Biochemist: The target is the tail collar domain from Rivihabitans pingtungensis: MEAFIGTIMPWAGNYVPQGWLACDGATYSFMQQSQFQALYAVIGNTYGGSSAAQTFAVPDLRGRVPMGAGNALRPGTVTTLSVGAGTTQLPALAVNYIICYNGLFPMRDD

The starting binder is a nanobody: QVQLQESGGGLVQAGGSLRLSCTYSGQTSDVIAFGWFRQAPGKERETVATILKKGTFTQYADAVKGRFTISRDNAKDTVYLEMNSLKPEDTAVYYCASGERTDTIRRKYNWGQGTQVTVSS

Predicted complex (target, then binder):
Amino acid sequence: MEAFIGTIMPWAGNYVPQGWLACDGATYSFMQQSQFQALYAVIGNTYGGSSAAQTFAVPDLRGRVPMGAGNALRPGTVTTLSVGAGTTQLPALAVNYIICYNGLFPMRDD
Amino acid sequence: QVQLQESGGGLVQAGGSLRLSCTYSGQTSDVIAFGWFRQAPGKERETVATILKKGTFTQYADAVKGRFTISRDNAKDTVYLEMNSLKPEDTAVYYCASGERTDTIRRKYNWGQGTQVTVSS
């Protein structure tokens, strides 16, 4: 089953699968790299890049926790979370995140 | 708001061809893609083909690959569906839709009224 273009998922493999990009904040040209045109159509400049430069960026999830977006925190917002007082530490496990650029275009009726 | 109007439907014999047109107007600056969908009686509406408003990306449902071609003429504000080698199974109401990028999670679609395609055996 193909993933929808724009799908983000955690990935434990040693290399990014064909059709996916690492969520490392990298910038891509949707004019010079036509394979990314559909991903750009889905995510636009939400995570960076400039339409004037004909570029866009993938999310940068390195060292970050993804969280649900909404009216208070719009997609693409980088924020910090307060946990406890003083020097509170939370156990965490780093995994890579990847985003699909080659799959089903998400055009669905409602 | 984007307005969409389909045309070109009709009755055709199996093996025949039709070309559907979808003329769009209104505020199109946020439109990123167009699609053709179809709905046969008693069935769910399904995606037939998708084209970006800009660029070269197209995508087709498996059932129509090799037989249907989606295209656009941005100078005429028109999207086309060339349908060849038509089969009775292609009988449906065909809808054009536009998709727009928004800041919200859902992609907003604007729909046409549909055009009937009937393929006789």

Where do they meet?

Structural biologist: Mainly at a target helix bearing Gln37, Ala38 and Ala41, and a target loop running from Gly103 to Asp110. Numbering is sequential along each chain, without an antibody scheme. All structures and binding effects here are computed estimates that need experimental confirmation.

Biochemist: The binder's Leu52, in CDR2, rests against target Gln37, Ala41 and Phe105. Does L52W weaken binding?

Structural biologist: Yes, predicted binding falls sharply, and no reliable pose emerges. Tryptophan is probably too bulky for this space between helix and loop.

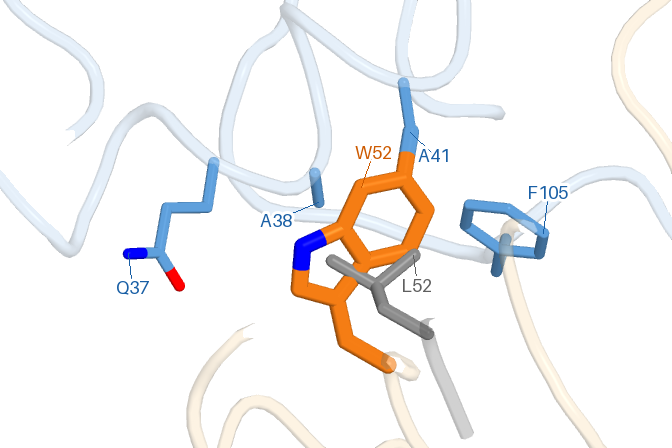
L52W near target Gln37, Ala41 and Phe105, with the old side chain gray, the new one orange and target residues blue. The close-ups each come from a single predicted structure, whose polar contacts are dashed; the discussion ignores those that don't recur across predictions.

Biochemist: Phe57 in CDR2 contacts target Ile5, Ala38 and Phe105, while Asp103 in CDR3 forms a salt bridge with target Arg74. Would ordering F57Y+D103G give me a better binder?

Structural biologist: No, a worse one is predicted, with uncertain placement. Burying a hydroxyl or losing the charge pair could be responsible.

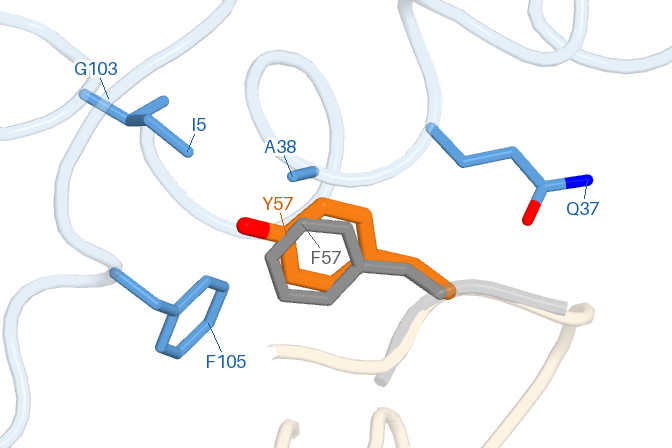
F57Y beside target Ile5, Ala38 and Phe105.

Biochemist: Back at the binder's Leu52, between target helix and loop, should I expect L52D to boost binding?

Structural biologist: No, expect a steep decline. The mutant has no dependable pose, but a carboxylate likely pays heavily for shedding water beside target Ala41 and Phe105.

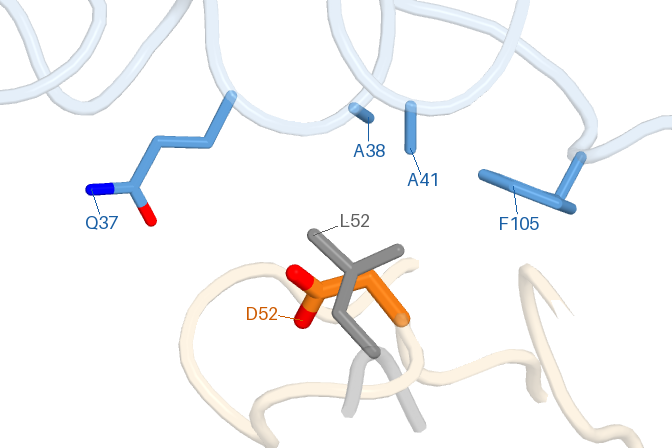
L52D among target Gln37, Ala41 and Phe105.

Biochemist: Tyr109 in CDR3 lies along target Met107, Arg108 and Asp109, hydrogen-bonding to the backbone of Pro106 and Arg108. With Y109S, would the binder hold on more firmly?

Structural biologist: Yes, more firmly in the prediction, making this the best design so far. Serine trades those contacts for a hydrogen bond to target Asp110. A small polar residue may suit this charged end of the target, though contacts alone don't explain the gain.

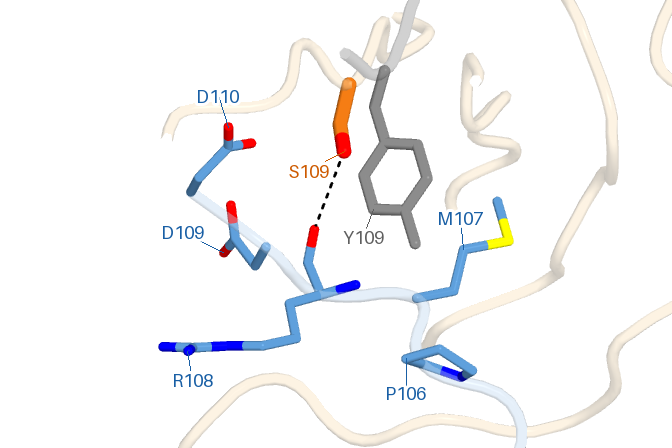
Y109S alongside target Pro106 through Asp110.

Biochemist: Keeping that serine, does F57P weaken binding by removing the binder's ring from target Ile5, Ala38 and Phe105?

Structural biologist: Yes, a large loss is predicted, without a convincing pose. Proline covers less surface and may distort the CDR2 backbone.

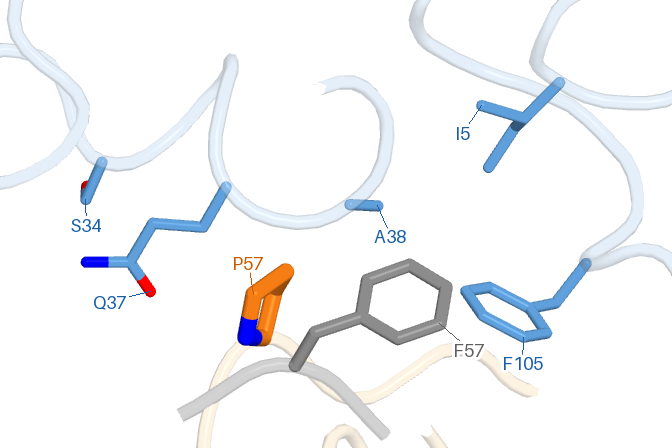
F57P near target Ile5, Ala38 and Phe105.

Biochemist: F57M keeps a hydrophobic side chain at that same patch. Would it give me a better binder?

Structural biologist: No, the prediction is far worse, and the binding geometry is unresolved. The patch seems to need a flat aromatic surface that flexible methionine cannot supply.

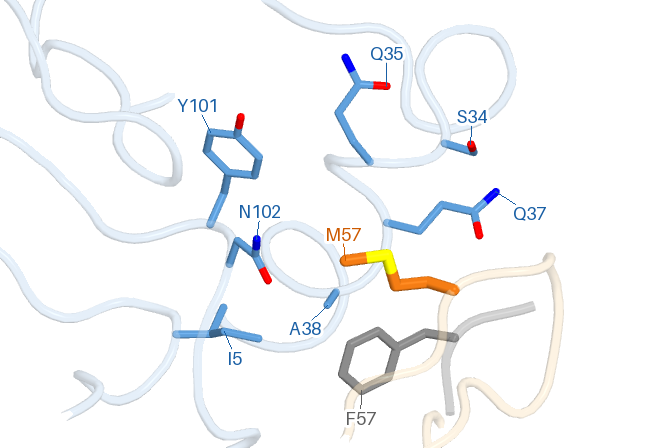
F57M with target Ile5, Gln37 and Ala38.

Biochemist: Lys54 in CDR2 has no steady partner, while Phe57 covers that patch. Should I expect a boost from K54Y+F57W?

Structural biologist: Yes, a boost is predicted, and both replacements carry forward. Trp57 keeps the patch contacts and adds a backbone hydrogen bond to target Gln37, as binder Thr56 loses its own. Tyr54 only grazes Gln37. The larger ring at 57 may fit better, but this mutant cannot apportion credit.

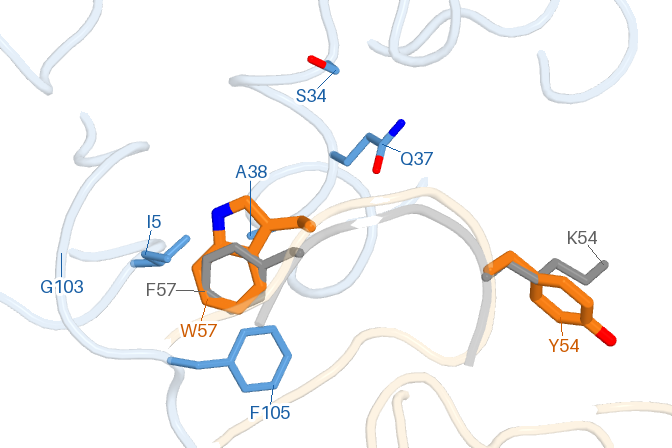
K54Y+F57W near target Ile5, Gln37, Ala38 and Phe105.

Biochemist: Ala33 in CDR1 meets target Phe105, and Gly55 in CDR2 skims target Gln37. Would A33L+G55D hold on more firmly?

Structural biologist: No, much less firmly by prediction, with no trustworthy pose. Leucine may crowd Phe105, or aspartate may strain a turn that needs glycine's flexibility.

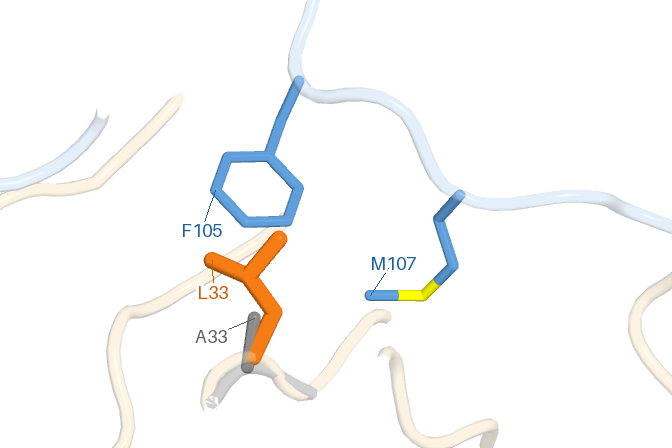
A33L laid onto the earlier design's pose, beside target Phe105 and Met107.

Biochemist: Binder Leu52 now touches target Gln37, Ala38 and Phe105, and Gly99 in CDR3 hardly reaches target Met107. Does L52V+G99L weaken binding?

Structural biologist: No, it strengthens predicted binding and becomes the best design so far. Val52 retains the Gln37 contact, Leu99 settles against Met107, and binder Tyr54 meets target Tyr40. The new hydrophobic contacts may outweigh the losses, which include binder Asp103's salt bridge and binder Arg101's contacts with target Tyr40 and Gly44.

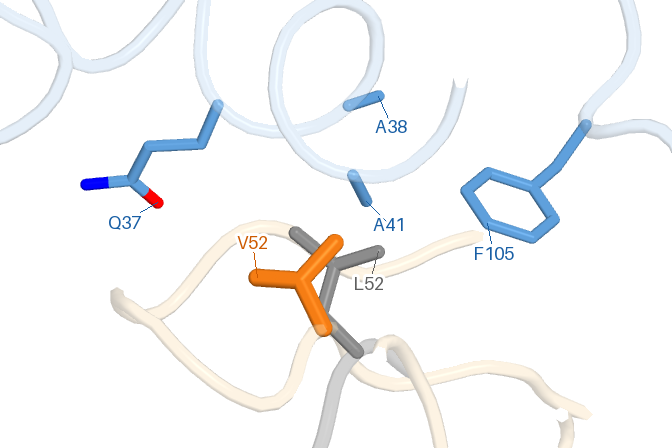
L52V among target Gln37, Ala38 and Phe105.

Biochemist: With binder Tyr54 on target Tyr40, and Gly55 brushing target Met31 and Gln37, would ordering Y54W+G55M give me a better binder?

Structural biologist: No, a worse one is predicted. Met55 reaches target Phe30, Gln37 and Tyr40, but Trp54 has no stable contact, and binder Val52 shifts from target Gln37 to Ala41. The added bulk may displace CDR2.

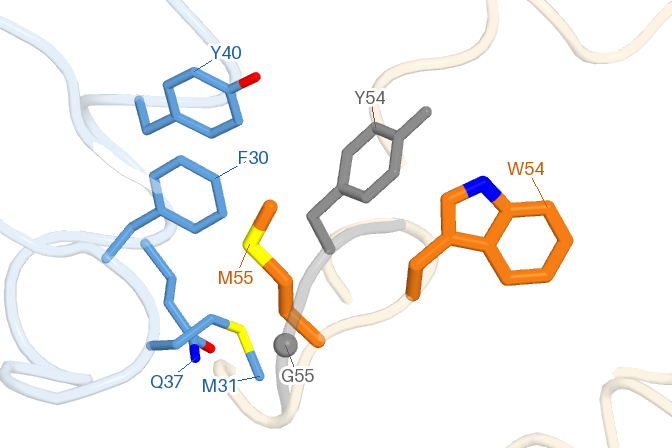
Y54W+G55M near target Phe30, Met31, Gln37 and Tyr40.

Biochemist: Binder Val52 contacts target Gln37, and Arg107 in CDR3 grazes target Val42. Should I expect V52L+R107P to boost binding?

Structural biologist: No, expect a decline. Leu52 regains target Ala38 and Phe105, and Pro107 meets target Arg108, but binder Tyr54 leaves target Tyr40. Either leucine's size or proline's rigidity could upset the fit.

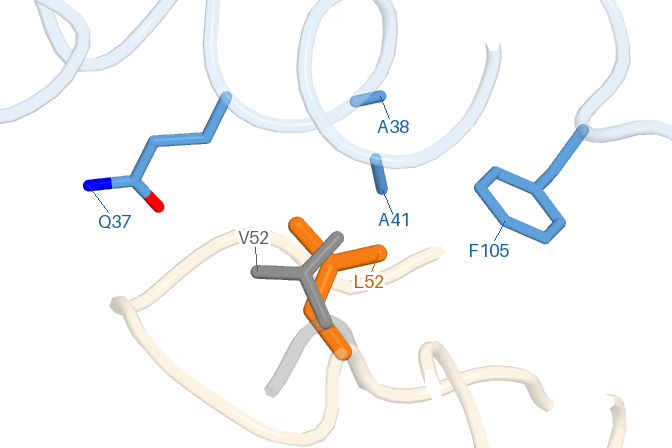
V52L beside target Gln37, Ala38 and Phe105.

Biochemist: Binder Tyr54 leans on target Tyr40, and Asp103 has a backbone hydrogen bond to target Arg74. Would Y54N+D103N hold on more firmly?

Structural biologist: No, about as firmly in the model, so neither replacement is kept. Asn54 only brushes target Phe30, Gln37 and Tyr40, while Asn103 preserves the backbone bond. Neither the ring nor the charge appears essential.

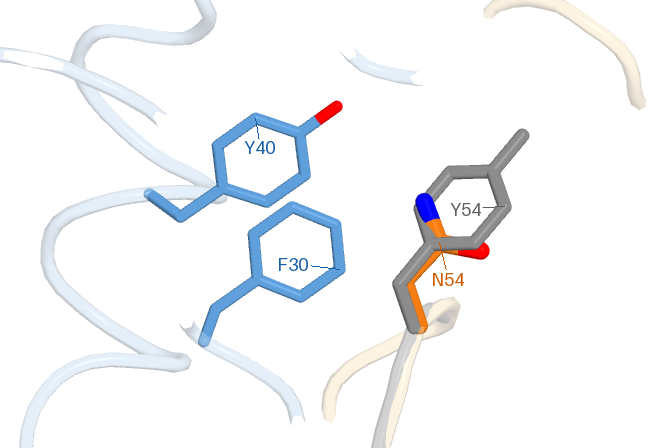
Y54N near target Phe30 and Tyr40.

Biochemist: Binder Trp57 contacts target Ile5, Gln37, Ala38 and Phe105. Does reverting it with W57F weaken binding?

Structural biologist: Yes, predicted binding drops greatly. Phenylalanine keeps Ala38, Phe105 and the backbone bond to Gln37, but loses the packing against Ile5 and Gln37. This isolates tryptophan's value, which probably comes from its broader ring.

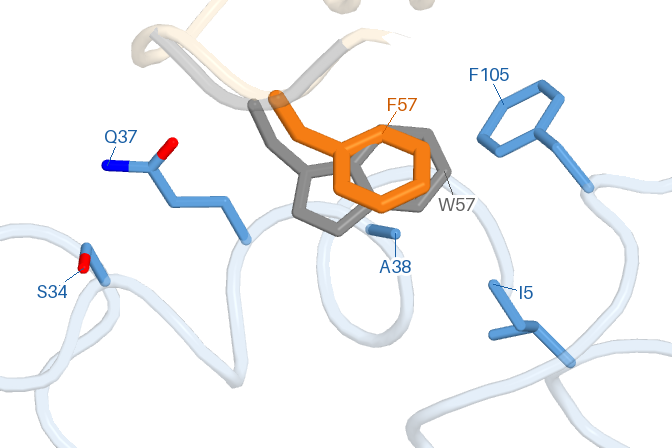
W57F among target Ile5, Gln37, Ala38 and Phe105.

Biochemist: Binder Arg107 makes only glancing contact with target Val42. Would R107L give me a better binder?

Structural biologist: No, an equivalent one is predicted, so arginine stays. Leucine skims target Pro106, Arg108 and Asp110, apparently burying too little to matter.

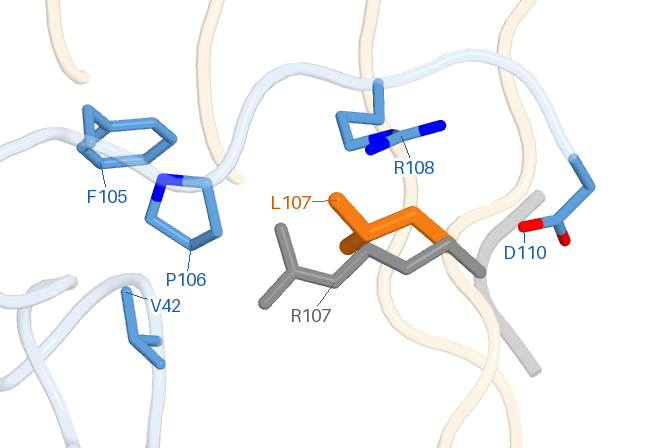
R107L near target Val42, Pro106, Arg108 and Asp110.

Biochemist: Returning to binder Tyr54 on target Tyr40 and Trp57 on its hydrophobic patch, should I expect a boost from Y54D+W57F?

Structural biologist: No, expect a large decline. Asp54 still contacts Tyr40, but Phe57 again loses packing against target Ile5 and Gln37. Since W57F alone fares so poorly, it could account for the result.

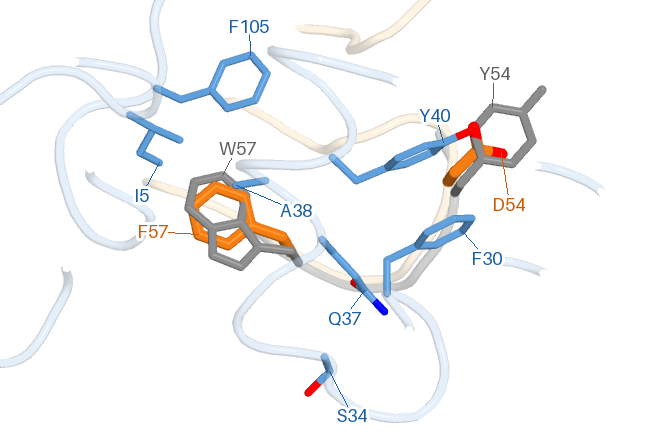
Y54D+W57F with target Ile5, Gln37, Tyr40 and Phe105.

Biochemist: Thr104 in CDR3 just reaches target Arg74. With T104D, would the binder hold on more firmly?

Structural biologist: No, the modelled grip is about the same, and threonine stays. Asp104 grazes target Arg108, which gains a backbone hydrogen bond with binder Arg107. No salt bridge appears, so the new charge probably remains solvated.

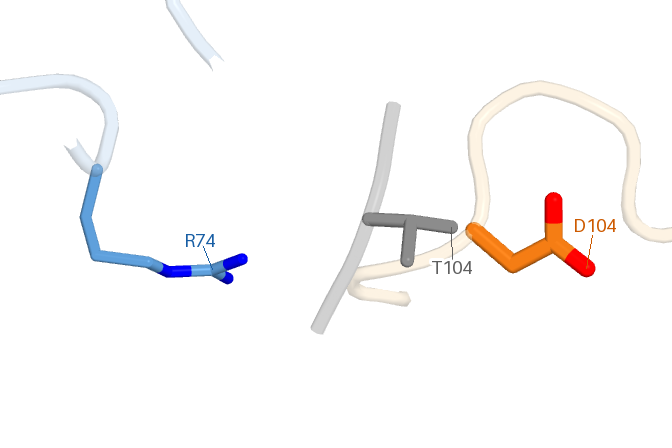
T104D near target Arg74.

Biochemist: Does R107A weaken binding by trimming the binder arginine that brushes target Val42?

Structural biologist: No, predicted binding strengthens, giving a new best design so far. Ala107 scarcely meets target Arg108, so contacts don't explain it. Leucine also removes the charge without helping, which suggests that small size matters.

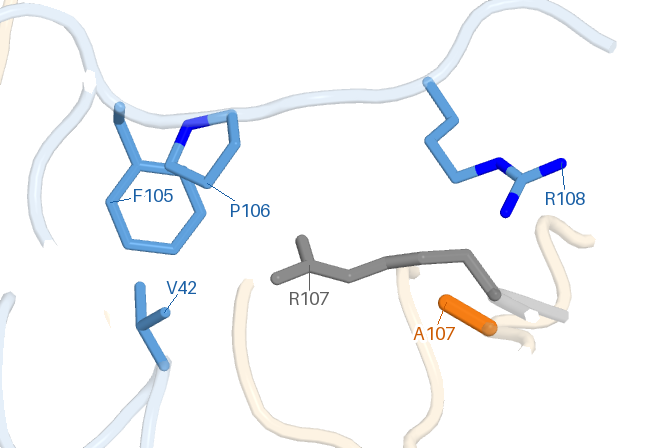
R107A beside target Val42, Pro106 and Arg108.

Biochemist: Thr50 in CDR2 sits against target Phe105 and Met107, with binder Ala107 just touching target Arg108. Would ordering T50F+A107Y give me a better binder?

Structural biologist: No, a worse one is predicted. Phe50 keeps both partners and Tyr107 hydrogen-bonds to target Val42's backbone. However, binder Val52 loses target Ala38, and binder Leu99 trades target Arg108 for Phe105. Either ring might crowd the interface.

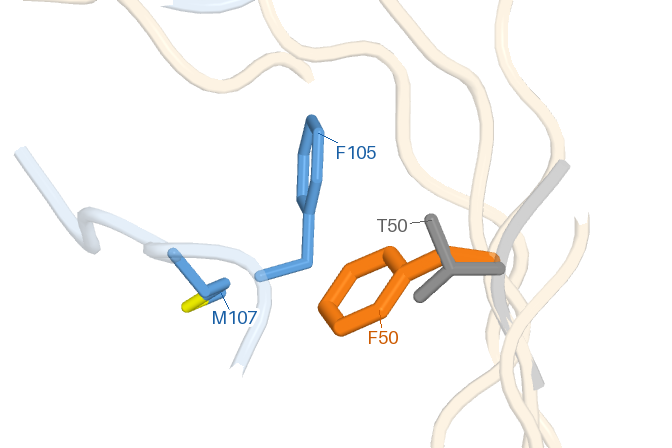
T50F against target Phe105 and Met107.

Biochemist: Which design is best overall?

Structural biologist: The one carrying L52V+K54Y+F57W+G99L+R107A+Y109S. It is predicted to bind far better than the start, with a confidently modelled interface: QVQLQESGGGLVQAGGSLRLSCTYSGQTSDVIAFGWFRQAPGKERETVATIVKYGTWTQYADAVKGRFTISRDNAKDTVYLEMNSLKPEDTAVYYCASLERTDTIRAKSNWGQGTQVTVSS

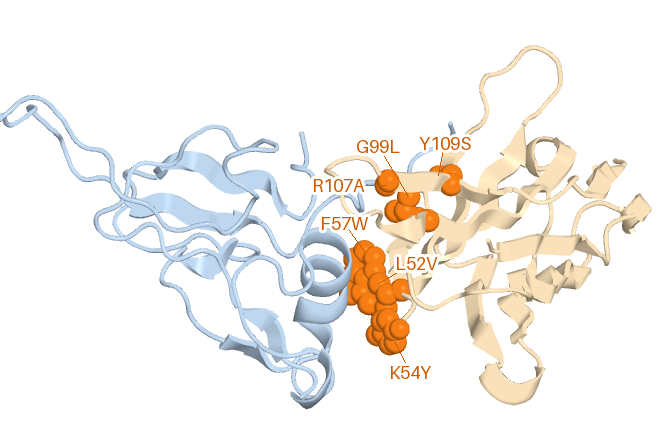
The final complex, with the target pale blue, the binder pale orange and side chains that differ from the start as orange spheres.

Biochemist: So what does this target want from a binder?

Structural biologist: The predictions favor closely fitted hydrophobic cover over target Ile5, Ala38, Phe105 and Met107. On the binder, the clearest preference is tryptophan at 57. Valine at 52 and leucine at 99 are favored as a pair, and small residues suit CDR3 at 107 and 109, where serine finally bonds to target Arg108's backbone. Binder Gln59 and Arg101 also bond to the target backbone, though neither is varied, while 54 and 103 tolerate asparagine together.

They disfavor tryptophan or aspartate at binder position 52 and smaller residues at 57. Extra bulk at 33, 50 and 55 also looks risky, although that evidence comes only from paired replacements.